Student: What surface does this antibody Fv cover on its target, an AraC-type arabinose-binding/dimerisation domain-containing protein?

The target is: MRWDELRGSREDRPTLMIKKLIRFLGCVVQIHKFAAADREGCFHTHPAWALRVVLWGGYVEETGCGRWRVWFPGRIGIVRPSYEHRIAGLMNGKSSWSLWVRGPKVAPIKLRGY

The starting binder is: VH: QVQLQESGPGLVAPSQSLSITCTVSGFSLTDYLVNWVRQPPGKGLEWLGMIRSLGTTSYNSALKSRLSISKDNSKSQVFLKMNSLHTDDTARYYCARSQHIIYDYWGQGTTLTVSS VL: DIVLTQSPASLSASVGETVTITCRASGNLDALLAWYQQKQGKSPQLLVYYADYLEDGVPSRFSGSGSGTQYSLKINSLQPDDFGSYYCQHQESYQGTFGGGTKLEIK

The predicted pose of the binder on its target:
Amino acid sequence: MRWDELRGSREDRPTLMIKKLIRFLGCVVQIHKFAAADREGCFHTHPAWALRVVLWGGYVEETGCGRWRVWFPGRIGIVRPSYEHRIAGLMNGKSSWSLWVRGPKVAPIKLRGY
Amino acid sequence: QVQLQESGPGLVAPSQSLSITCTVSGFSLTDYLVNWVRQPPGKGLEWLGMIRSLGTTSYNSALKSRLSISKDNSKSQVFLKMNSLHTDDTARYYCARSQHIIYDYWGQGTTLTVSS
Amino acid sequence: DIVLTQSPASLSASVGETVTITCRASGNLDALLAWYQQKQGKSPQLLVYYADYLEDGVPSRFSGSGSGTQYSLKINSLQPDDFGSYYCQHQESYQGTFGGGTKLEIK
């Protein structure tokens, strides 16, 4: 599989890999693979409203205010553009796969600690 | 091979200070957190504090005024200092690696006795 | 600050029995809970993480369950090697907490 975007808070490997599947009415359906946790202190926001659906693996996120949340396979949630977080851990220690339905871009991505 | 090993003085007089070193191998202190946990004889585990990959620290609120945790990433060492020792500080002291909640590797611990 | 209360504090059981140890939290843990086994004279060892995930190498007769404020560790068909102490643990916002422990003794 070829990835359309590779992103990272780490120098040695990407932490997030993105494959774009479908574009429809300004929305993009994507596959997200988290391949490693973000470095501590490396937070980001989002360019759009999005729906996240965890497909396999699962992860732990840390919010910008220090709260931790567990995203088990099957968990569904809405992400607002201002939501600041990082991937703090991968539940299986290897990877986590999500479906991501991104809406039209309405904000820049803000990075903190990168 | 992930390993942690504690080393300390063994016996210390009351009111003195404790210094224990946790030497790690098989992982980088820039990627993992290190926690300090103690266990008095015949009693349960008590979390003391941690040092994060970025070097910031968190402490048990009841002991915070007496604790200091630091590290040297290049030497793969984490340091626990505790001041104003009391006989109730007699315990086995452990260091343990974590990334968030999972303490997956522990040292074998080092015993501190606080006695005149 | 989250407080973890384990029960029972001690438990006597025979080889082959099934036992359940509980851990009650003063607030919602969102499954951020681990269980550790400590055999006499040894360091604690991870058994279960994220409430119900079994660590590699841990026998399947161990299982974790629970959500919210109530969590359990179940040990089916006790073996001689299972006797020792068990601790639940939570960590959030870089603050760690252990339960008071449960000592599992041979009857």

Tutor: It covers strands and neighbouring loops where Val60, Trp68 and Val70 offer nonpolar surface, alongside acidic Glu40 and Glu62. All structures and outcomes here are computed, so real binding may differ. Numbering is sequential along each chain, and residues without a heavy-chain or light-chain label are the target's.

Student: Heavy-chain Ser53 hydrogen-bonds to Glu40, heavy-chain His100 rests against Trp68, and light-chain Ser93 bonds to Gly66's backbone. Do heavy-chain p.Ser53Leu and p.His100Asn with light-chain p.Ser93Ala gain or lose affinity?

Tutor: They lose a great deal of predicted affinity. No reliable binding arrangement emerges, so contacts cannot explain why.

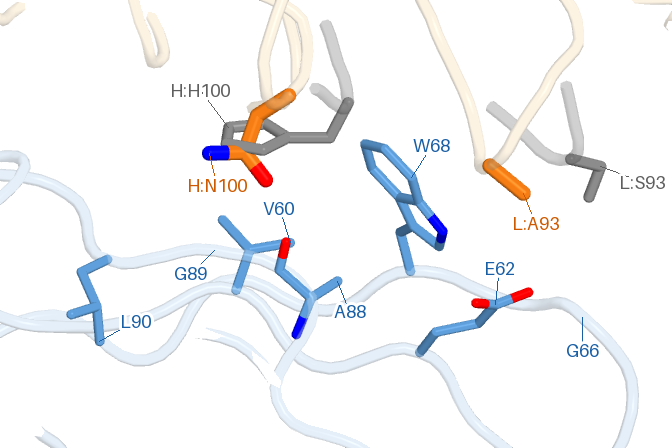
Heavy-chain p.His100Asn and light-chain p.Ser93Ala near Gly66 and Trp68, with old side chains gray, new ones orange and target residues blue. The close-ups each come from a single predicted structure, whose polar contacts are dashed; a bond that most other predictions lack is treated as absent in the text.

Student: Heavy-chain Asp31 grazes Arg10, heavy-chain Arg52 salt-bridges Glu40, and light-chain Tyr94 hydrogen-bonds to Glu40, Glu62 and Arg86. Do heavy-chain p.Asp31Ser and p.Arg52Met with light-chain p.Tyr94Phe affect binding at all?

Tutor: Yes, they sharply weaken predicted binding. Two charges and a hydroxyl disappear together, but the binder's placement is too uncertain to assign blame.

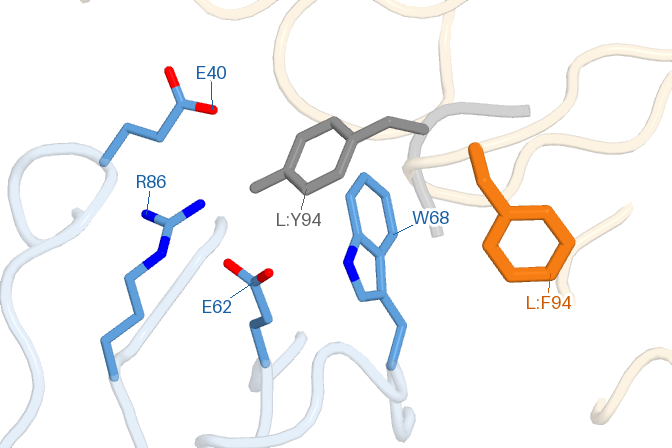
Light-chain p.Tyr94Phe, overlaid on the earlier pose, near Glu40, Glu62 and Arg86.

Student: Light-chain Glu92 skims Arg67 and Trp68, next to the serine bonded to Gly66. Are light-chain p.Glu92Asp and p.Ser93Ala an improvement?

Tutor: No, a large predicted regression, without a dependable pose. Losing the serine hydroxyl may matter, as in the first design. The start remains our baseline.

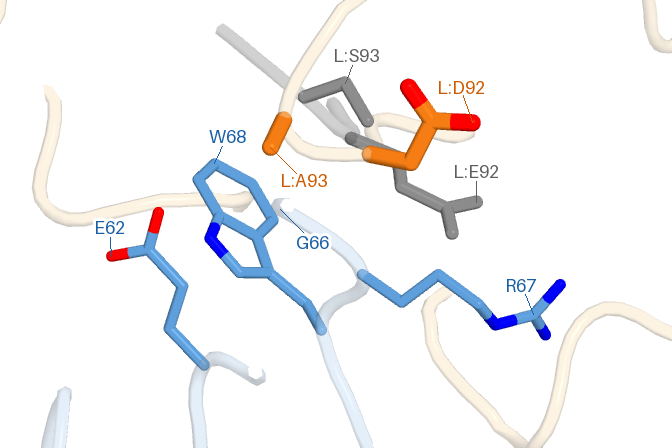
Light-chain p.Glu92Asp and p.Ser93Ala near Gly66, Arg67 and Trp68.

Student: Heavy-chain His100 meets Trp68, while light-chain Ala31 and Tyr53 meet Phe72 and Met91, respectively. Is heavy-chain p.His100Asn with light-chain p.Ala31Tyr and p.Tyr53Arg bad news?

Tutor: No, it's good news for predicted binding, and becomes the baseline. All three positions keep their partners. Light-chain Arg53 and Tyr49 add hydrogen bonds to the backbones of Gly57 and Met91, respectively, which may contribute.

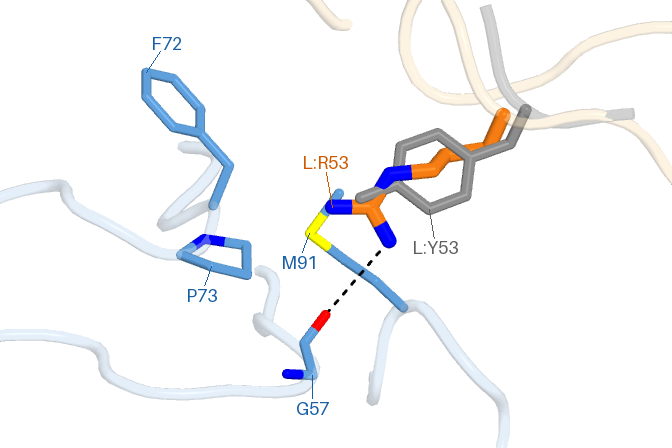
Light-chain p.Tyr53Arg near Gly57 and Met91.

Student: Light-chain Leu32 lies against Trp68 and Val70, and light-chain Tyr50 against Val60 and Met91. Do light-chain p.Leu32Tyr and p.Tyr50Arg gain or lose affinity?

Tutor: Predicted affinity falls steeply, and the pose is unresolved. Extra bulk and charge may suit this nonpolar patch poorly.

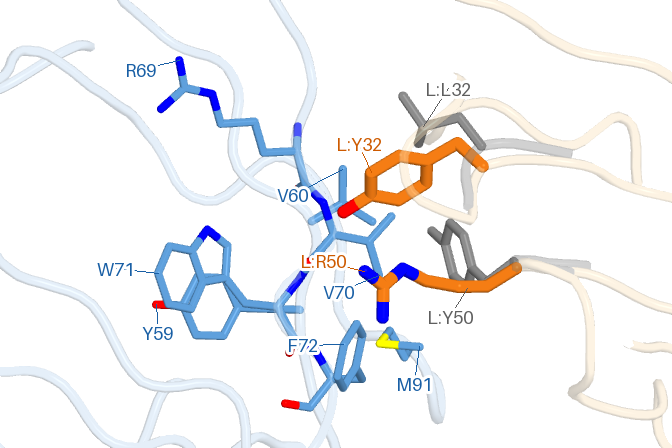
Light-chain p.Leu32Tyr and p.Tyr50Arg, overlaid on the earlier pose, near Val60, Val70 and Met91.

Student: Heavy-chain Ile101 only brushes Trp68. Light-chain Leu32 and Tyr94 both press against it, the tyrosine also bonding to Glu40, Glu62 and Arg86. Does heavy-chain p.Ile101Leu with light-chain p.Leu32Val and p.Tyr94Lys do anything?

Tutor: Yes, it strengthens predicted binding, and all three changes enter the baseline. Heavy-chain Leu101 and light-chain Val32 sit against Trp68, and light-chain Ser93 gains a bond to Glu62. Light-chain Lys94 has no stable partner, heavy-chain Arg52 loses its salt bridge, and the recent bonds to Gly57 and Met91 vanish. A better fit around Trp68 may outweigh those losses.

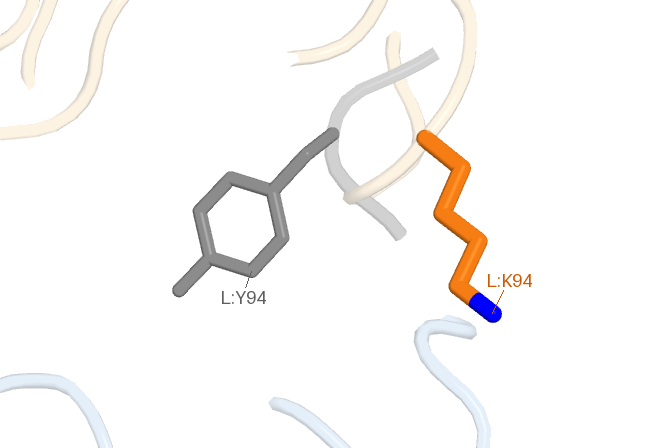
Light-chain p.Tyr94Lys, with the old binder overlaid on the new pose.

Student: Heavy-chain Ser53 hydrogen-bonds to Glu40, and light-chain Glu92 now salt-bridges Arg67. Is heavy-chain p.Ser53Leu with light-chain p.Glu92Asp an improvement?

Tutor: Yes, a predicted improvement, and the new baseline. The leucine lies against Glu40 and bonds to it through the backbone. The shorter aspartate only grazes Arg67, perhaps freeing it for light-chain Asp30, which gains that salt bridge and a backbone-to-backbone bond with Val70. Both changes also appear in earlier losing designs, so a group's result need not apply to each member.

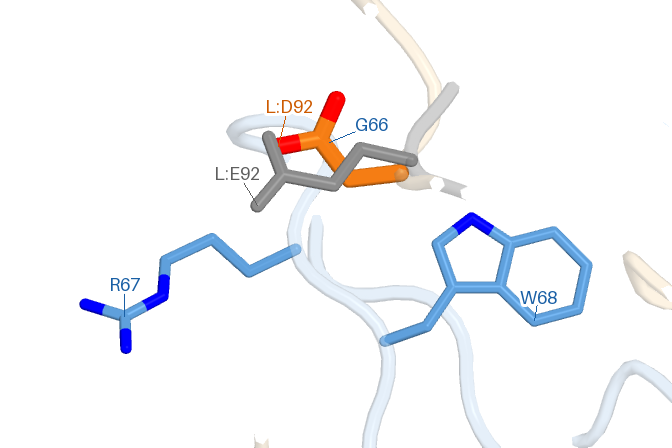
Light-chain p.Glu92Asp near Gly66, Arg67 and Trp68.

Student: Heavy-chain Leu54 bonds through its backbone to Glu40, heavy-chain Leu101 meets Trp68, and light-chain Tyr31 covers Val70, Phe72 and Arg75. Are heavy-chain p.Leu54Val and p.Leu101Phe with light-chain p.Tyr31Glu bad news?

Tutor: Yes, very bad news for predicted binding, with no trustworthy pose. Glutamate may be a poor substitute for the tyrosine's broad ring, though the other changes could contribute.

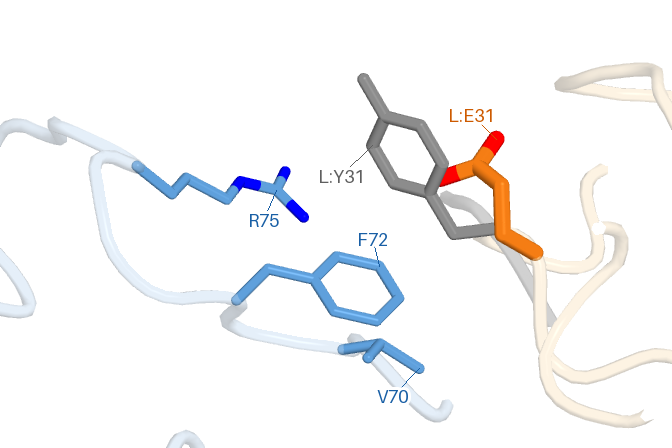
Light-chain p.Tyr31Glu near Val70, Phe72 and Arg75.

Student: Heavy-chain Leu54 has that bond to Glu40, and light-chain Leu29 scarcely reaches Trp68. Does heavy-chain p.Leu54Arg with light-chain p.Leu29Trp gain or lose affinity?

Tutor: It loses predicted affinity. The arginine bonds to Glu40's backbone but approaches positively charged Arg39. The tryptophan makes little contact, while light-chain Asp30 loses salt bridges to Arg67 and Arg69. Repulsion and a disturbed light-chain loop are both plausible causes.

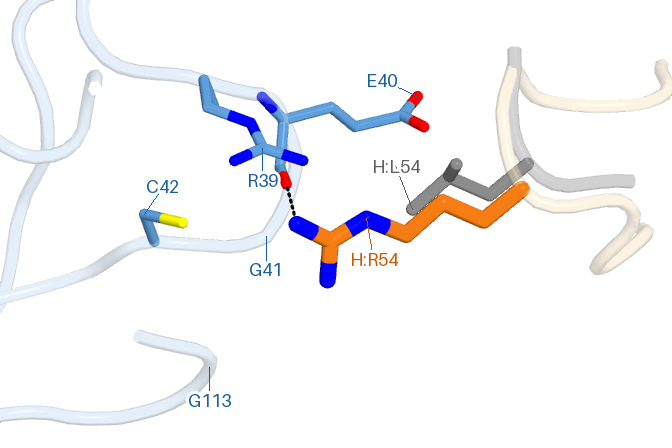
Heavy-chain p.Leu54Arg near Arg39 and Glu40.

Student: Heavy-chain Leu101 touches Trp68, light-chain Tyr31 covers the Phe72 patch, and light-chain Ser93 hydrogen-bonds to Glu62, Gly66 and Trp68. Does heavy-chain p.Leu101Ile with light-chain p.Tyr31Ala and p.Ser93Gly affect binding?

Tutor: Yes, it greatly weakens predicted binding, leaving the placement uncertain. Giving up both ring packing and a hydroxyl is a likely cost.

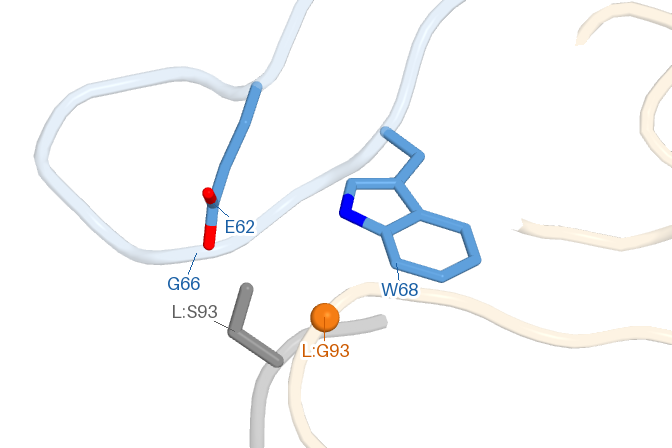
Light-chain p.Ser93Gly near Glu62, Gly66 and Trp68.

Student: Heavy-chain Arg52 and Leu53 rest against Glu40, and light-chain Tyr50 spans Val60, Val70 and Met91. Are heavy-chain p.Arg52Lys and p.Leu53Ser with light-chain p.Tyr50Ile an improvement?

Tutor: No, a large predicted regression. Both heavy-chain positions still reach Glu40, but the isoleucine misses Val60, and light-chain Asp30 loses its Arg67 bridge and Val70 backbone bond. The tyrosine's reach may help seat the light chain.

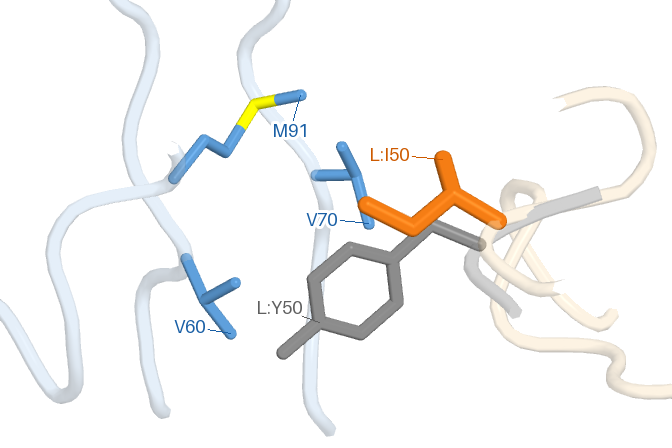
Light-chain p.Tyr50Ile near Val60, Val70 and Met91.

Student: Light-chain Tyr31 lies across Val70, Phe72 and Arg75, while light-chain Asp92 skims Gly66 through Trp68. Are light-chain p.Tyr31Trp and p.Asp92Ile bad news?

Tutor: Yes, predicted binding is far worse, with no settled pose. The larger ring may not fit, or isoleucine may disturb its loop.

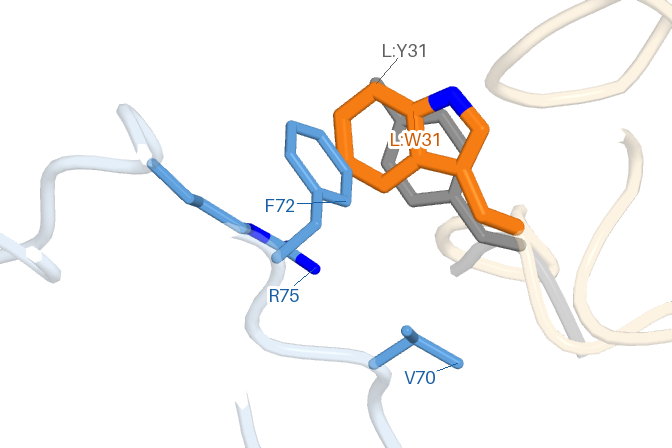
Light-chain p.Tyr31Trp, overlaid on the earlier pose, near Val70, Phe72 and Arg75.

Student: Heavy-chain Leu53 and Leu54 hold Glu40 through their backbones, and light-chain Val32 meets Trp68. Do heavy-chain p.Leu53Ala and p.Leu54Ile with light-chain p.Val32Ser gain or lose affinity?

Tutor: They lose much predicted affinity. Both Glu40 bonds survive, and the serine bonds to Trp68's backbone, but neither it nor the alanine keeps the old packing. Heavy-chain Asn100 loses Val60 and Ala88, and light-chain Asp30 its Arg67 bridge. The new bond apparently cannot compensate.

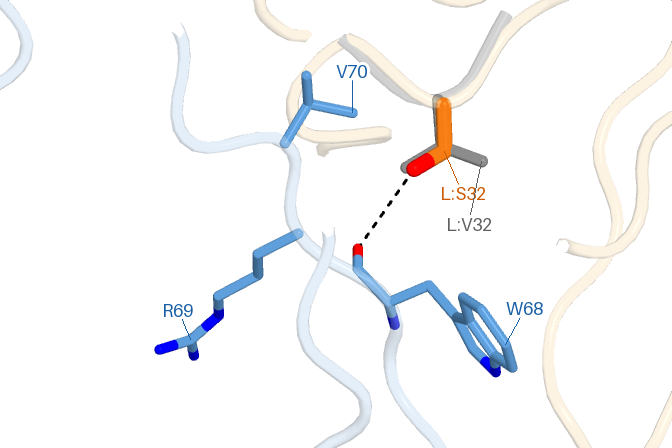
Light-chain p.Val32Ser near Trp68, Arg69 and Val70.

Student: Heavy-chain Leu53 meets Glu40, light-chain Asp30 salt-bridges Arg67, Arg69 and Arg75, and light-chain Arg53 touches Met91. Does heavy-chain p.Leu53Arg with light-chain p.Asp30Thr and p.Arg53Ile do anything?

Tutor: Yes, it severely weakens predicted binding. No pose is reliable, but removing the negative charge facing those arginines is a reasonable suspect.

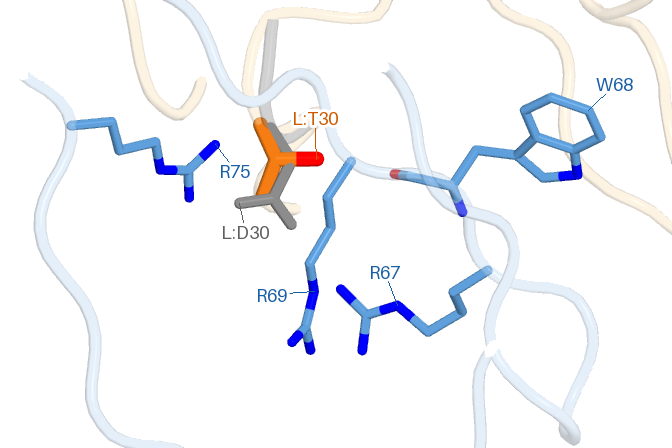
Light-chain p.Asp30Thr, overlaid on the earlier pose, near Arg67, Arg69 and Arg75.

Student: Heavy-chain Leu101 leans on Trp68, and light-chain Ser93 bonds to Glu62, Gly66 and Trp68. Is heavy-chain p.Leu101Phe with light-chain p.Ser93Gly bad news?

Tutor: Yes, predicted binding is worse. Phenylalanine still meets Trp68, but glycine keeps only the backbone-to-backbone bond with Gly66. That again suggests the hydroxyl matters.

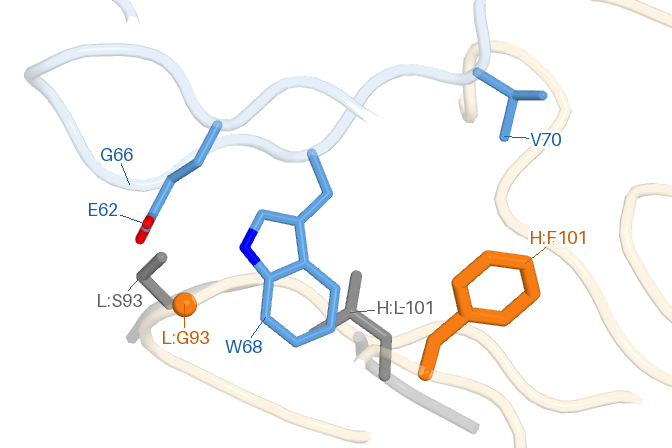
Light-chain p.Ser93Gly and heavy-chain p.Leu101Phe near Glu62, Gly66 and Trp68.

Student: Which design comes out best?

Tutor: The seventh, with predicted binding far better than the start and a confidently modelled interface. It carries heavy-chain p.Ser53Leu, p.His100Asn and p.Ile101Leu, plus light-chain p.Ala31Tyr, p.Leu32Val, p.Tyr53Arg, p.Glu92Asp and p.Tyr94Lys.

Its sequence is: VH: QVQLQESGPGLVAPSQSLSITCTVSGFSLTDYLVNWVRQPPGKGLEWLGMIRLLGTTSYNSALKSRLSISKDNSKSQVFLKMNSLHTDDTARYYCARSQNLIYDYWGQGTTLTVSS VL: DIVLTQSPASLSASVGETVTITCRASGNLDYVLAWYQQKQGKSPQLLVYYADRLEDGVPSRFSGSGSGTQYSLKINSLQPDDFGSYYCQHQDSKQGTFGGGTKLEIK

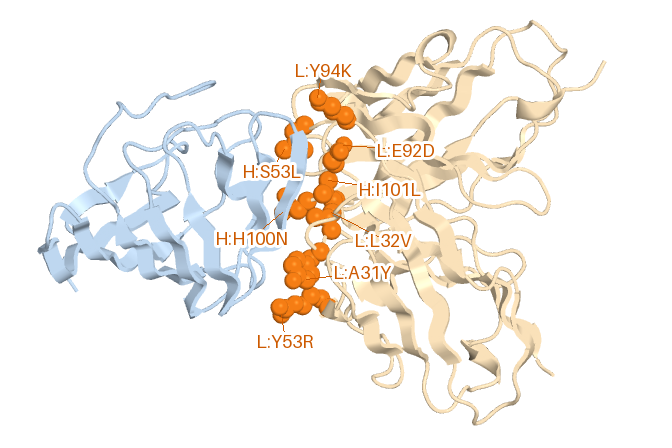
The final complex, target pale blue and binder pale orange, with side chains that differ from the start as orange spheres.

Student: So what does this target want from a binder?

Tutor: Every design combines changes, so individual roles are inferred. The predictions favor moderate nonpolar side chains against Trp68, namely heavy-chain Leu101 and light-chain Val32, with heavy-chain Asn100 alongside bonding to Ala88's backbone. They favor light-chain Tyr31 and Tyr50 across Val60, Val70, Phe72 and Met91, acidic light-chain Asp30 facing the arginines, and the small hydroxyl of light-chain Ser93 by Glu62 and Gly66. Heavy-chain Arg52, Leu53 and Leu54 hold Glu40 through packing and backbone bonds.

They disfavor designs that remove that acid or hydroxyl, replace either tyrosine, put serine or tyrosine at light-chain position 32, or bring positive charge close to Arg39.